Interviewer: The target is inosine-5'-monophosphate dehydrogenase from Rhodobacterales, possibly just one domain of it: MTIKRLLKDLDLRVRTIKPTALISEAIIQLARDDTSALVVTDDNHLVLGILSSSDIVKYLNQNGGPLEQLLVSNLMTHDVISCDATENVERIEQLMIEHQVRHIPVTRDGKLSAVVNTLDVVRFRMQSAEAEAGQLRNYVSGVA

The starting design is a 77-residue minibinder: PPPGPAGRAEARRERVERLRRRLRRRAEAAFRRLGAADDPGLRLLRLAYLVLIARVDEETLRELEPVIERLEAAARR

A model of the two together, with the target as the first chain:
């Protein structure tokens, strides 16, 4: 099963932000219902980092504030672990475990295509197992 | 008999939502004591707390509890 299939089946979308954006702008973007992380990119869709709501909470835990002059680049994770869309889903799982990360940017032809989180992988695995079980059931019942 | 997976998931969502409402109320009260209405920096900080409380997952939400405790302590003096 390829990551390309996962992205298509789950209809994942990319949420991006510039490194020069204010953290206040990032907070508004992270407030969207389906957004737990933002990929930090330049104008050429090069992945520069990842910013999550956890990164902002960590800052508040350590400093209490202020926020008004903080940039995305000040809080983002710089050592981004990414994966190509042609690889299999097991590769994302391995990377998440090995590097203890919950979000993996996925690239296609070197450019950002999506972000996959731990829950996305779980949902994809569950949907795939349900589909396989249904196919097996039809096979056993002799349904043409 | 214990509830099934769907019932446990719903109960967990309800507990998380109660936690969000409690933390929001505590944060709002603390920012009022700090005079956030009159300070642009505190208004931005208040907005950040409210957005995070509303949107973060349960694990991150629980990481916010001690942060809010410190905010409350700062609001008392």
């Amino acid at each position: 099963m390829t990551i390309k299939r996962l992205l298509k089946d789950l209809d994942l979308r990319v949420r991006t932000i510039k490194p020069t954006a204010l953290i206040s702008e990032a907070i508004i973007q992270l407030a969207r219902d389906d957004t737990s992380a933002l990929v930090v990119t330049d104008d050429n869709h090069l992945v520069l980092g990842i910013l999550s709501s956890s990164d902002i909470v960590k800052y508040l835990n350590q400093n209490g504030g202020p926020l008004e002059q903080l940039l995305v680049s000040n809080l983002m994770t710089h050592d981004v672990i990414s994966c190509d869309a042609t690889e299999n889903v097991e590769r994302i799982e391995q990377l998440m475990i090995e590097h203890q990360v919950r979000h993996i940017p996925v690239t296609r032809d070197g450019k950002l295509s999506a972000v996959v989180n731990t829950l996305d992988v779980v949902r994809f695995r569950m949907q795939s197992a349900e589909a396989e079980a249904g196919q097996l059931r039809n096979y056993v019942s002799g349904v043409a | 008999p214990p509830p099934g997976p769907a019932g446990r998931a719903e109960a967990r969502r309800e507990r998380v939502e109660r936690l969000r409402r409690r933390l929001r109320r505590r944060a709002e009260a603390a920012f009022r004591r700090l005079g956030a209405a009159d300070d642009p920096g505190l208004r931005l900080l208040r907005l950040a707390y409210l957005v995070l409380i509303a949107r973060v997952d349960e694990e991150t939400l629980r990481e916010l509890e001690p942060v809010i405790e410190r905010l409350e302590a700062a609001a008392r003096r």

Where do they meet?

Designer: The binder's second and third helices cover a largely helical patch. Binder Leu44, Leu45, Tyr49, Val51, Leu52, Leu64 and Val67 lie against a mostly nonpolar surface that includes target Ile27, Ala31, Ile56, Val57, Leu60 and Leu67. Binder Asp57 and Glu59 form salt bridges with target Arg102, while binder Arg55 and Arg70 hydrogen-bond to the target's backbone. Every structure and binding outcome here is computed, and none is measured.

Interviewer: Is editing the binder's Val67 to Ala deleterious to binding?

Designer: No, it is predicted to be advantageous, and it becomes the incumbent. Alanine keeps valine's contacts with target Leu60 and Asn61 and adds a backbone hydrogen bond to Asn61, as does binder Glu63. Binder Arg55 also gains a bond to the backbone of target Leu30. The smaller side chain may let the third helix settle closer.

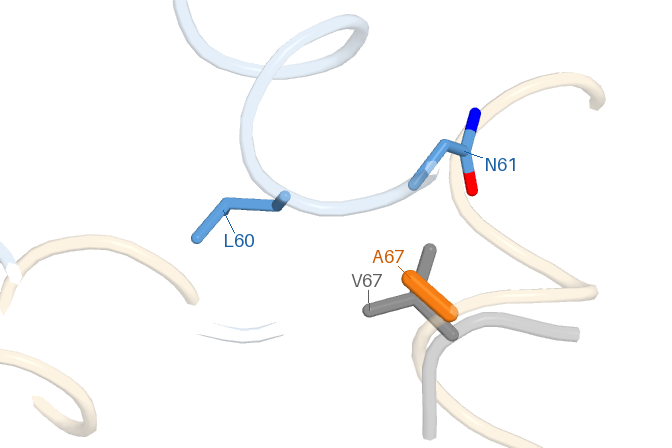
Val67 to Ala beside target Leu60 and Asn61, with the old side chain gray, the new one orange and target residues blue. In every panel, a dashed line is a polar contact in that particular model; the text follows the consensus of the predictions, so the two can differ.

Interviewer: With Pro40 to Tyr and Leu45 to Arg, would the binder hold on more firmly?

Designer: Less firmly, by prediction. Tyrosine loses proline's faint contact with target Glu68. Arginine still meets target Leu67 and reaches Gly65, but binder Ala48 leaves target Ile27. A charge may sit poorly beside the target's leucine, though either edit could be responsible.

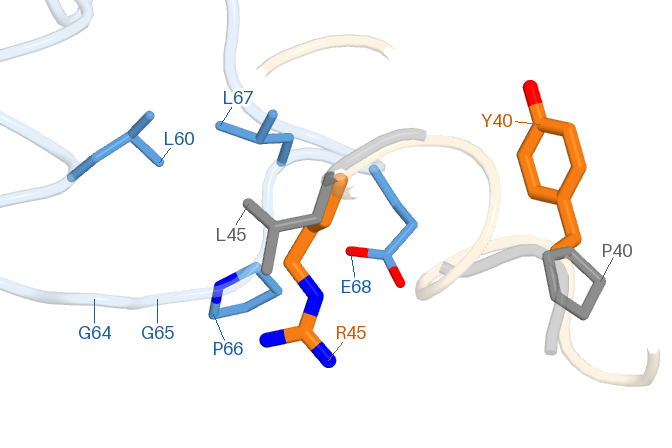
Leu45 to Arg and Pro40 to Tyr, with target Leu60 and Gly64 through Glu68.

Interviewer: Does a variant with Leu52 to Gln and Ala67 to Phe bind more tightly than the incumbent?

Designer: No, predicted binding is far weaker, with no reliable placement on the target. Binder Leu52 normally rests on target Ser53, Ile56 and Val57, where a polar amide could be costly to bury. Phenylalanine might also crowd target Leu60 and Asn61. This round cannot separate the two.

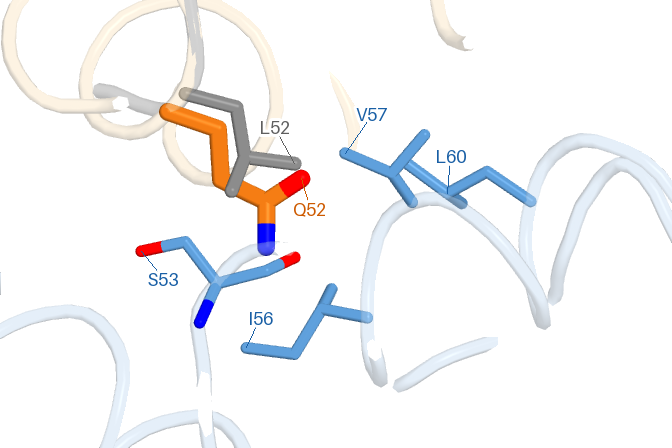
Leu52 to Gln laid onto the earlier pose, with target Ser53, Ile56, Val57 and Leu60.

Interviewer: Do Pro40 to Ser and Glu59 to Lys favor or disfavor binding?

Designer: The pair is predicted to do neither, so the incumbent stays. Serine gains a hydrogen bond to target Glu68, lysine gives up the salt bridge with target Arg102, and binder Leu47 loses touch with target Ile27. Either the changes offset each other or these contacts count for little.

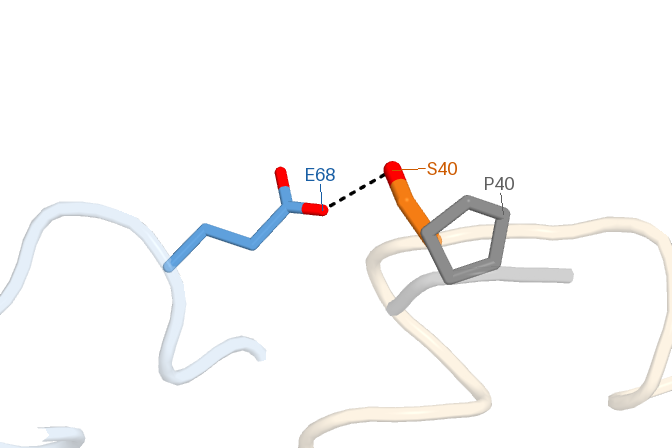
Pro40 to Ser beside target Glu68.

Interviewer: Is a variant with Ala67 to Tyr and Arg70 to Ile likely to gain or lose affinity?

Designer: It is expected to lose a great deal, and no dependable complex emerges. Both original residues contact target Asn61. Isoleucine cannot make arginine's side-chain hydrogen bond, and tyrosine needs much more room than alanine. Both aromatic variants at binder position 67 suggest crowding, but each carries a second edit.

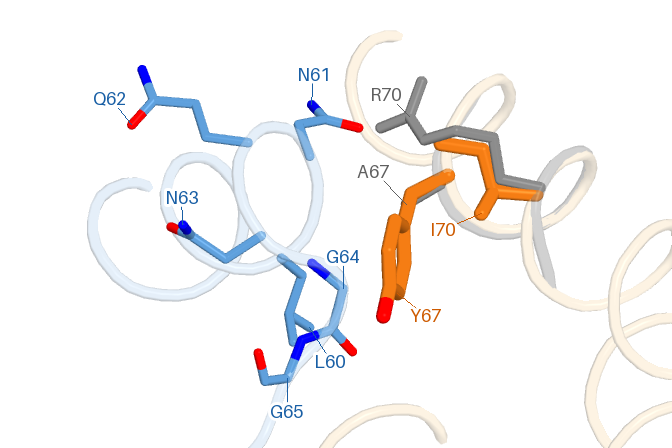
Ala67 to Tyr and Arg70 to Ile laid onto the earlier pose, with target Leu60 through Gly65.

Interviewer: Does Glu63 to Gln harm binding?

Designer: No, it is neutral in the model and is not kept. This residue bonds to target Asn61 through a backbone contact that survives the edit, so its charge seems dispensable. Binder Thr60 picks up a hydrogen bond to target Ser54 without evident benefit.

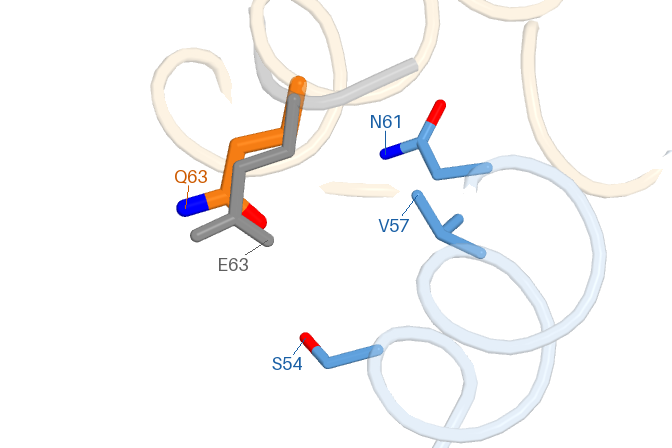
Glu63 to Gln, with target Ser54, Val57 and Asn61.

Interviewer: Would Leu44 to His with Arg70 to Ser give a firmer hold?

Designer: No, the predicted hold is looser. Leucine lies against target Ser24, Leu67 and Glu68, whereas histidine only grazes Glu68. Serine, much shorter than arginine, loses target Asn61. Binder Leu47 and Ala48 also leave target Ile27, and binder Leu52 leaves target Ile56. Both edits remove contacts, so both are suspects.

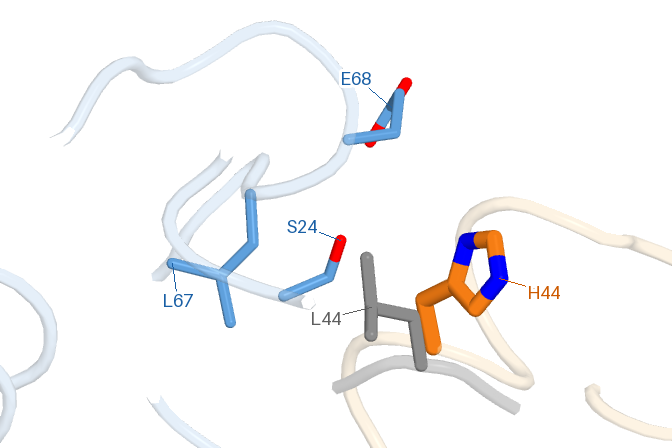
Leu44 to His, with target Ser24, Leu67 and Glu68.

Interviewer: How does Leu45 to Tyr with Leu64 to Glu compare with the incumbent?

Designer: Predicted binding is much weaker, and the binder finds no convincing position. The leucines cover target Leu67 and Val57, respectively. Glutamate would bring a charge against the valine, which is a plausible cause, although the bulkier tyrosine could contribute.

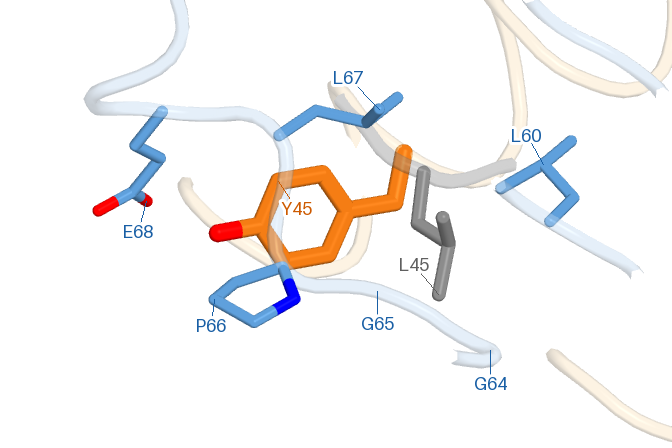
Leu45 to Tyr laid onto the earlier pose, with target Leu60 and Gly64 through Glu68.

Interviewer: Comment on whether Leu64 to Lys favors or disfavors binding.

Designer: It strongly disfavors predicted binding, again leaving no trustworthy pose. This edit stands alone, so replacing the leucine on target Val57 is enough to do the damage. Together with the glutamate variant, it suggests that this spot needs a hydrophobic side chain and accepts neither charge.

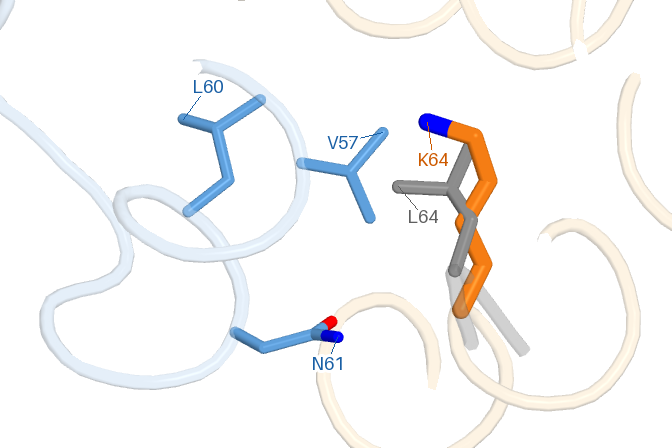
Leu64 to Lys, with target Val57, Leu60 and Asn61.

Interviewer: Should affinity rise or fall with Asp57 to Gln?

Designer: Neither; computed affinity holds, and the incumbent stays. The salt bridge from this binder loop to target Arg102 dwindles to a light touch. Binder Thr60 gains a bond to target Ser54, while binder Arg55 loses its bond to target Leu30. The bridge looks expendable, perhaps because binder Glu59 is still available to the same arginine.

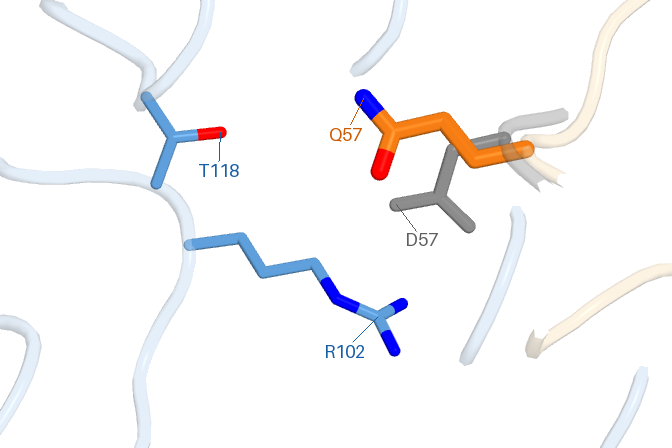
Asp57 to Gln, with target Arg102 and Thr118.

Interviewer: Is Arg55 to Ile deleterious?

Designer: No, it is predicted to be neutral and is not adopted. In the incumbent, arginine bonds to the backbone of target Leu30 and Asp33 and pairs with Asp34. Isoleucine instead leans on target Leu30 and Ala31, while binder Leu47, Ala48 and Val51 each lose a contact. New nonpolar packing may compensate, but the contacts don't fully explain the tie.

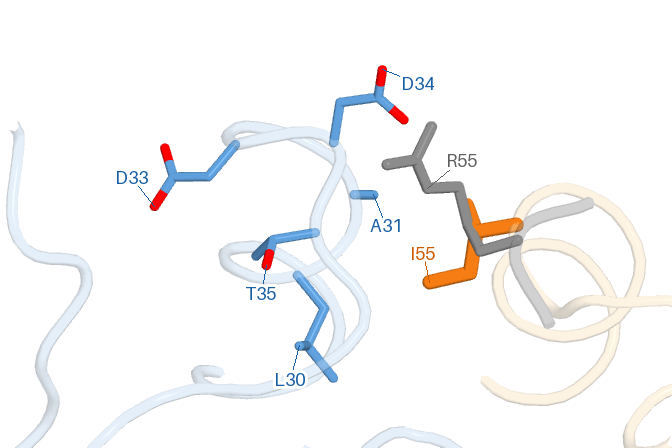
Arg55 to Ile, with target Leu30, Ala31, Asp33, Asp34 and Thr35.

Interviewer: Given Leu47 to Met and Ala67 to Glu, would the binder grip more firmly?

Designer: Less firmly, the model says. Methionine trades leucine's packing on target Ile27 for glancing contacts there and at Ser24 and Ile28. Glutamate still touches target Leu60 and Asn61, but the backbone-mediated bonds to Asn61 from binder positions 63, 67 and 70 all disappear. That fits a preference for something small at 67, without clearing the methionine.

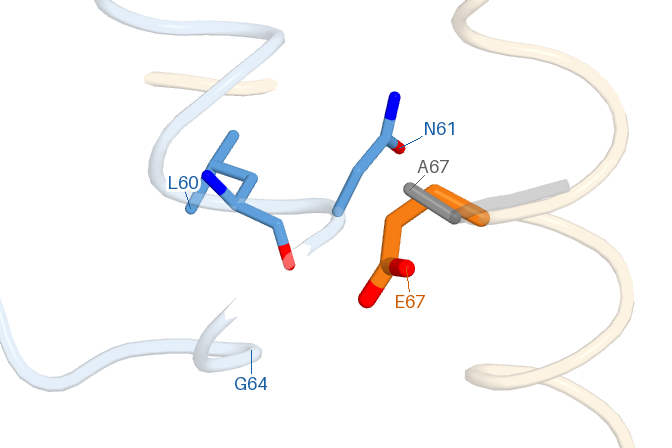
Ala67 to Glu, with target Leu60, Asn61 and Gly64.

Interviewer: Does the Leu44 to Lys variant bind more tightly than the incumbent?

Designer: No, modelled binding is weaker. Like histidine, lysine abandons target Ser24 and Leu67 and just brushes Glu68, despite its opposite charge. The same binder contacts with target Ile27 and Ile56 vanish too. With no second edit involved, this suggests that binder Leu44 helps seat the whole second helix.

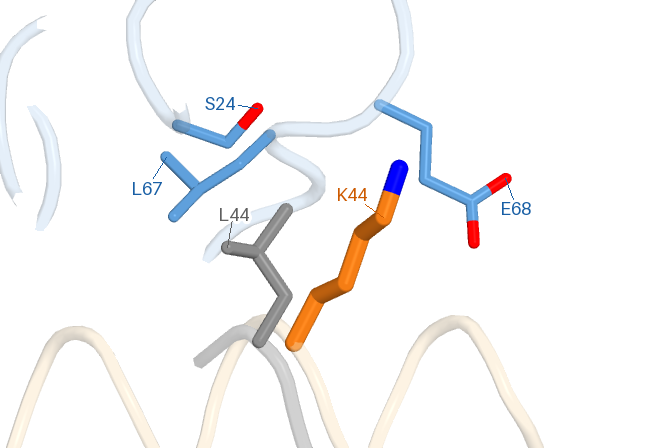
Leu44 to Lys, with target Ser24, Leu67 and Glu68.

Interviewer: Do Leu44 to Asn and Leu45 to Ser favor binding?

Designer: They are predicted to disfavor it heavily. Asparagine keeps only a trace of contact with target Ser24. Serine meets target Pro66 and bonds to the backbone of Leu67, and binder Leu42, Tyr49 and Leu52 find new contacts. But binder Leu47 loses target Ile27, Leu52 loses target Ile56, and Arg55 loses target Leu30. The helix seems to shift, with new hydrogen bonds failing to replace two leucines.

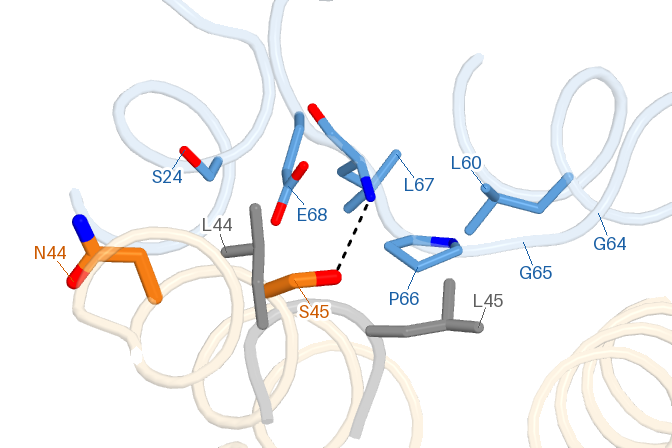
Leu44 to Asn and Leu45 to Ser, with target Ser24, Leu60 and Gly64 through Glu68.

Interviewer: Assess the likely affinity with Leu45 to Thr and Thr60 to Leu.

Designer: It is expected to hold steady, so neither edit carries forward. The new threonine only skims target Leu67 and its neighbors. The new leucine keeps target Ser54 but gives up Val57 and a hydrogen bond to Arg102. Both positions appear to have some latitude.

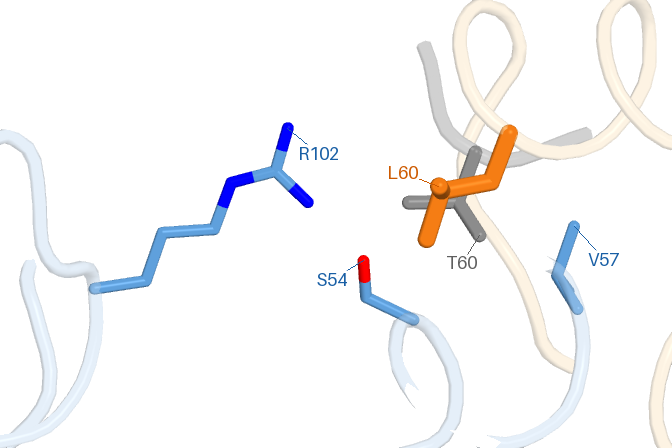
Thr60 to Leu, with target Ser54, Val57 and Arg102.

Interviewer: Are Pro40 to Ala and Leu44 to Met harmful?

Designer: No, the prediction is neutral, and the incumbent stands. Alanine has no lasting target contact. Methionine keeps only target Ser24, and binder Leu47 and Ala48 leave target Ile27. Yet unlike the histidine, lysine and asparagine variants, this one preserves binder Leu52 against target Ile56. Hydrophobic character at position 44 may matter more than exact shape.

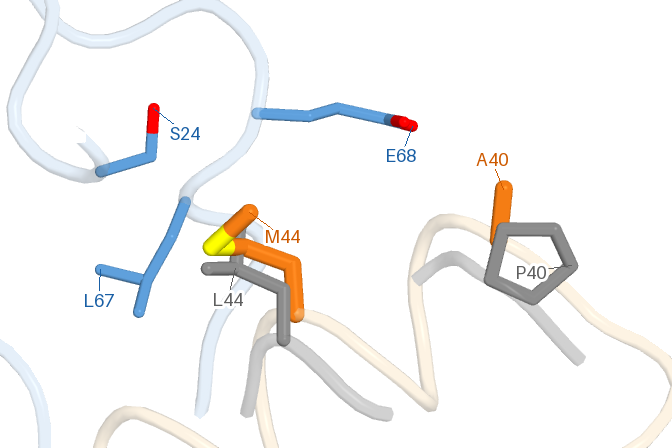
Pro40 to Ala and Leu44 to Met, with target Ser24, Leu67 and Glu68.

Interviewer: Would Leu52 to Val with Arg55 to Lys hold the target more firmly?

Designer: Yes, more firmly by prediction, and this becomes the incumbent. Valine retains leucine's contacts with target Ser53, Ile56 and Val57. Lysine gives up the Asp33 and Asp34 interactions and bonds to the backbone of target Leu30, Arg32 and Thr35. Binder Val56 now reaches target Ser53. Smaller side chains may allow a closer fit, but neither edit can take the credit alone.

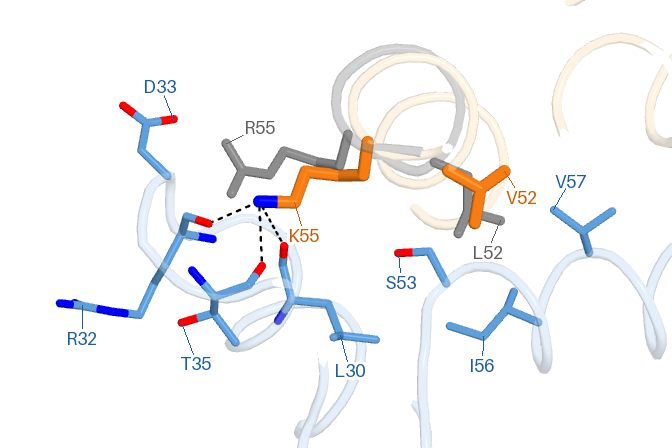
Leu52 to Val and Arg55 to Lys, with target Leu30, Arg32, Asp33, Thr35, Ser53, Ile56 and Val57.

Interviewer: Which design is best overall?

Designer: The one combining Val67 to Ala, Leu52 to Val and Arg55 to Lys. It is predicted to bind far better than the start, with a confidently modelled interface.

Its sequence is: PPPGPAGRAEARRERVERLRRRLRRRAEAAFRRLGAADDPGLRLLRLAYLVVIAKVDEETLRELEPAIERLEAAARR

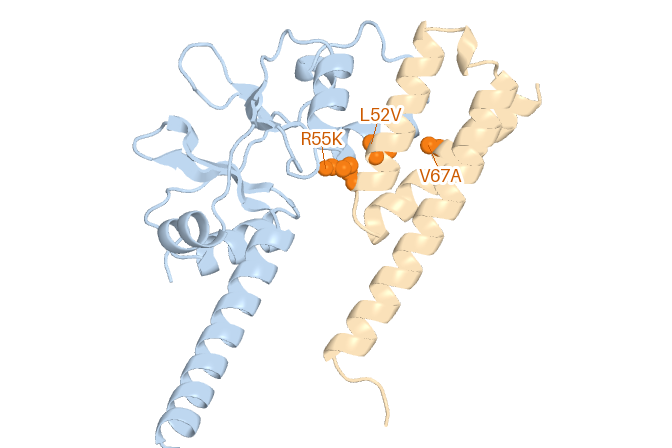
The final complex, with the target pale blue, the binder pale orange and side chains that differ from the start as orange spheres.

Interviewer: What does this target want from a binder?

Designer: The predictions favor hydrophobic side chains at the heart of the interface: leucine at binder position 64 against target Val57 and Leu60, leucine or methionine at 44 near target Ser24, and valine or leucine at 52 against target Ile56. They favor alanine at 67 beside target Asn61. The best design also has lysine at 55 bonding to the target's backbone and keeps Arg70, whose own contribution is never isolated.

Binder positions 40, 45, 60 and 63 allow some variation, and either salt bridge to target Arg102 appears dispensable by itself. The predictions argue against charge at 64, polar or charged residues at 44 and, less certainly because those edits come in pairs, a polar residue at 52 or a large one at 67.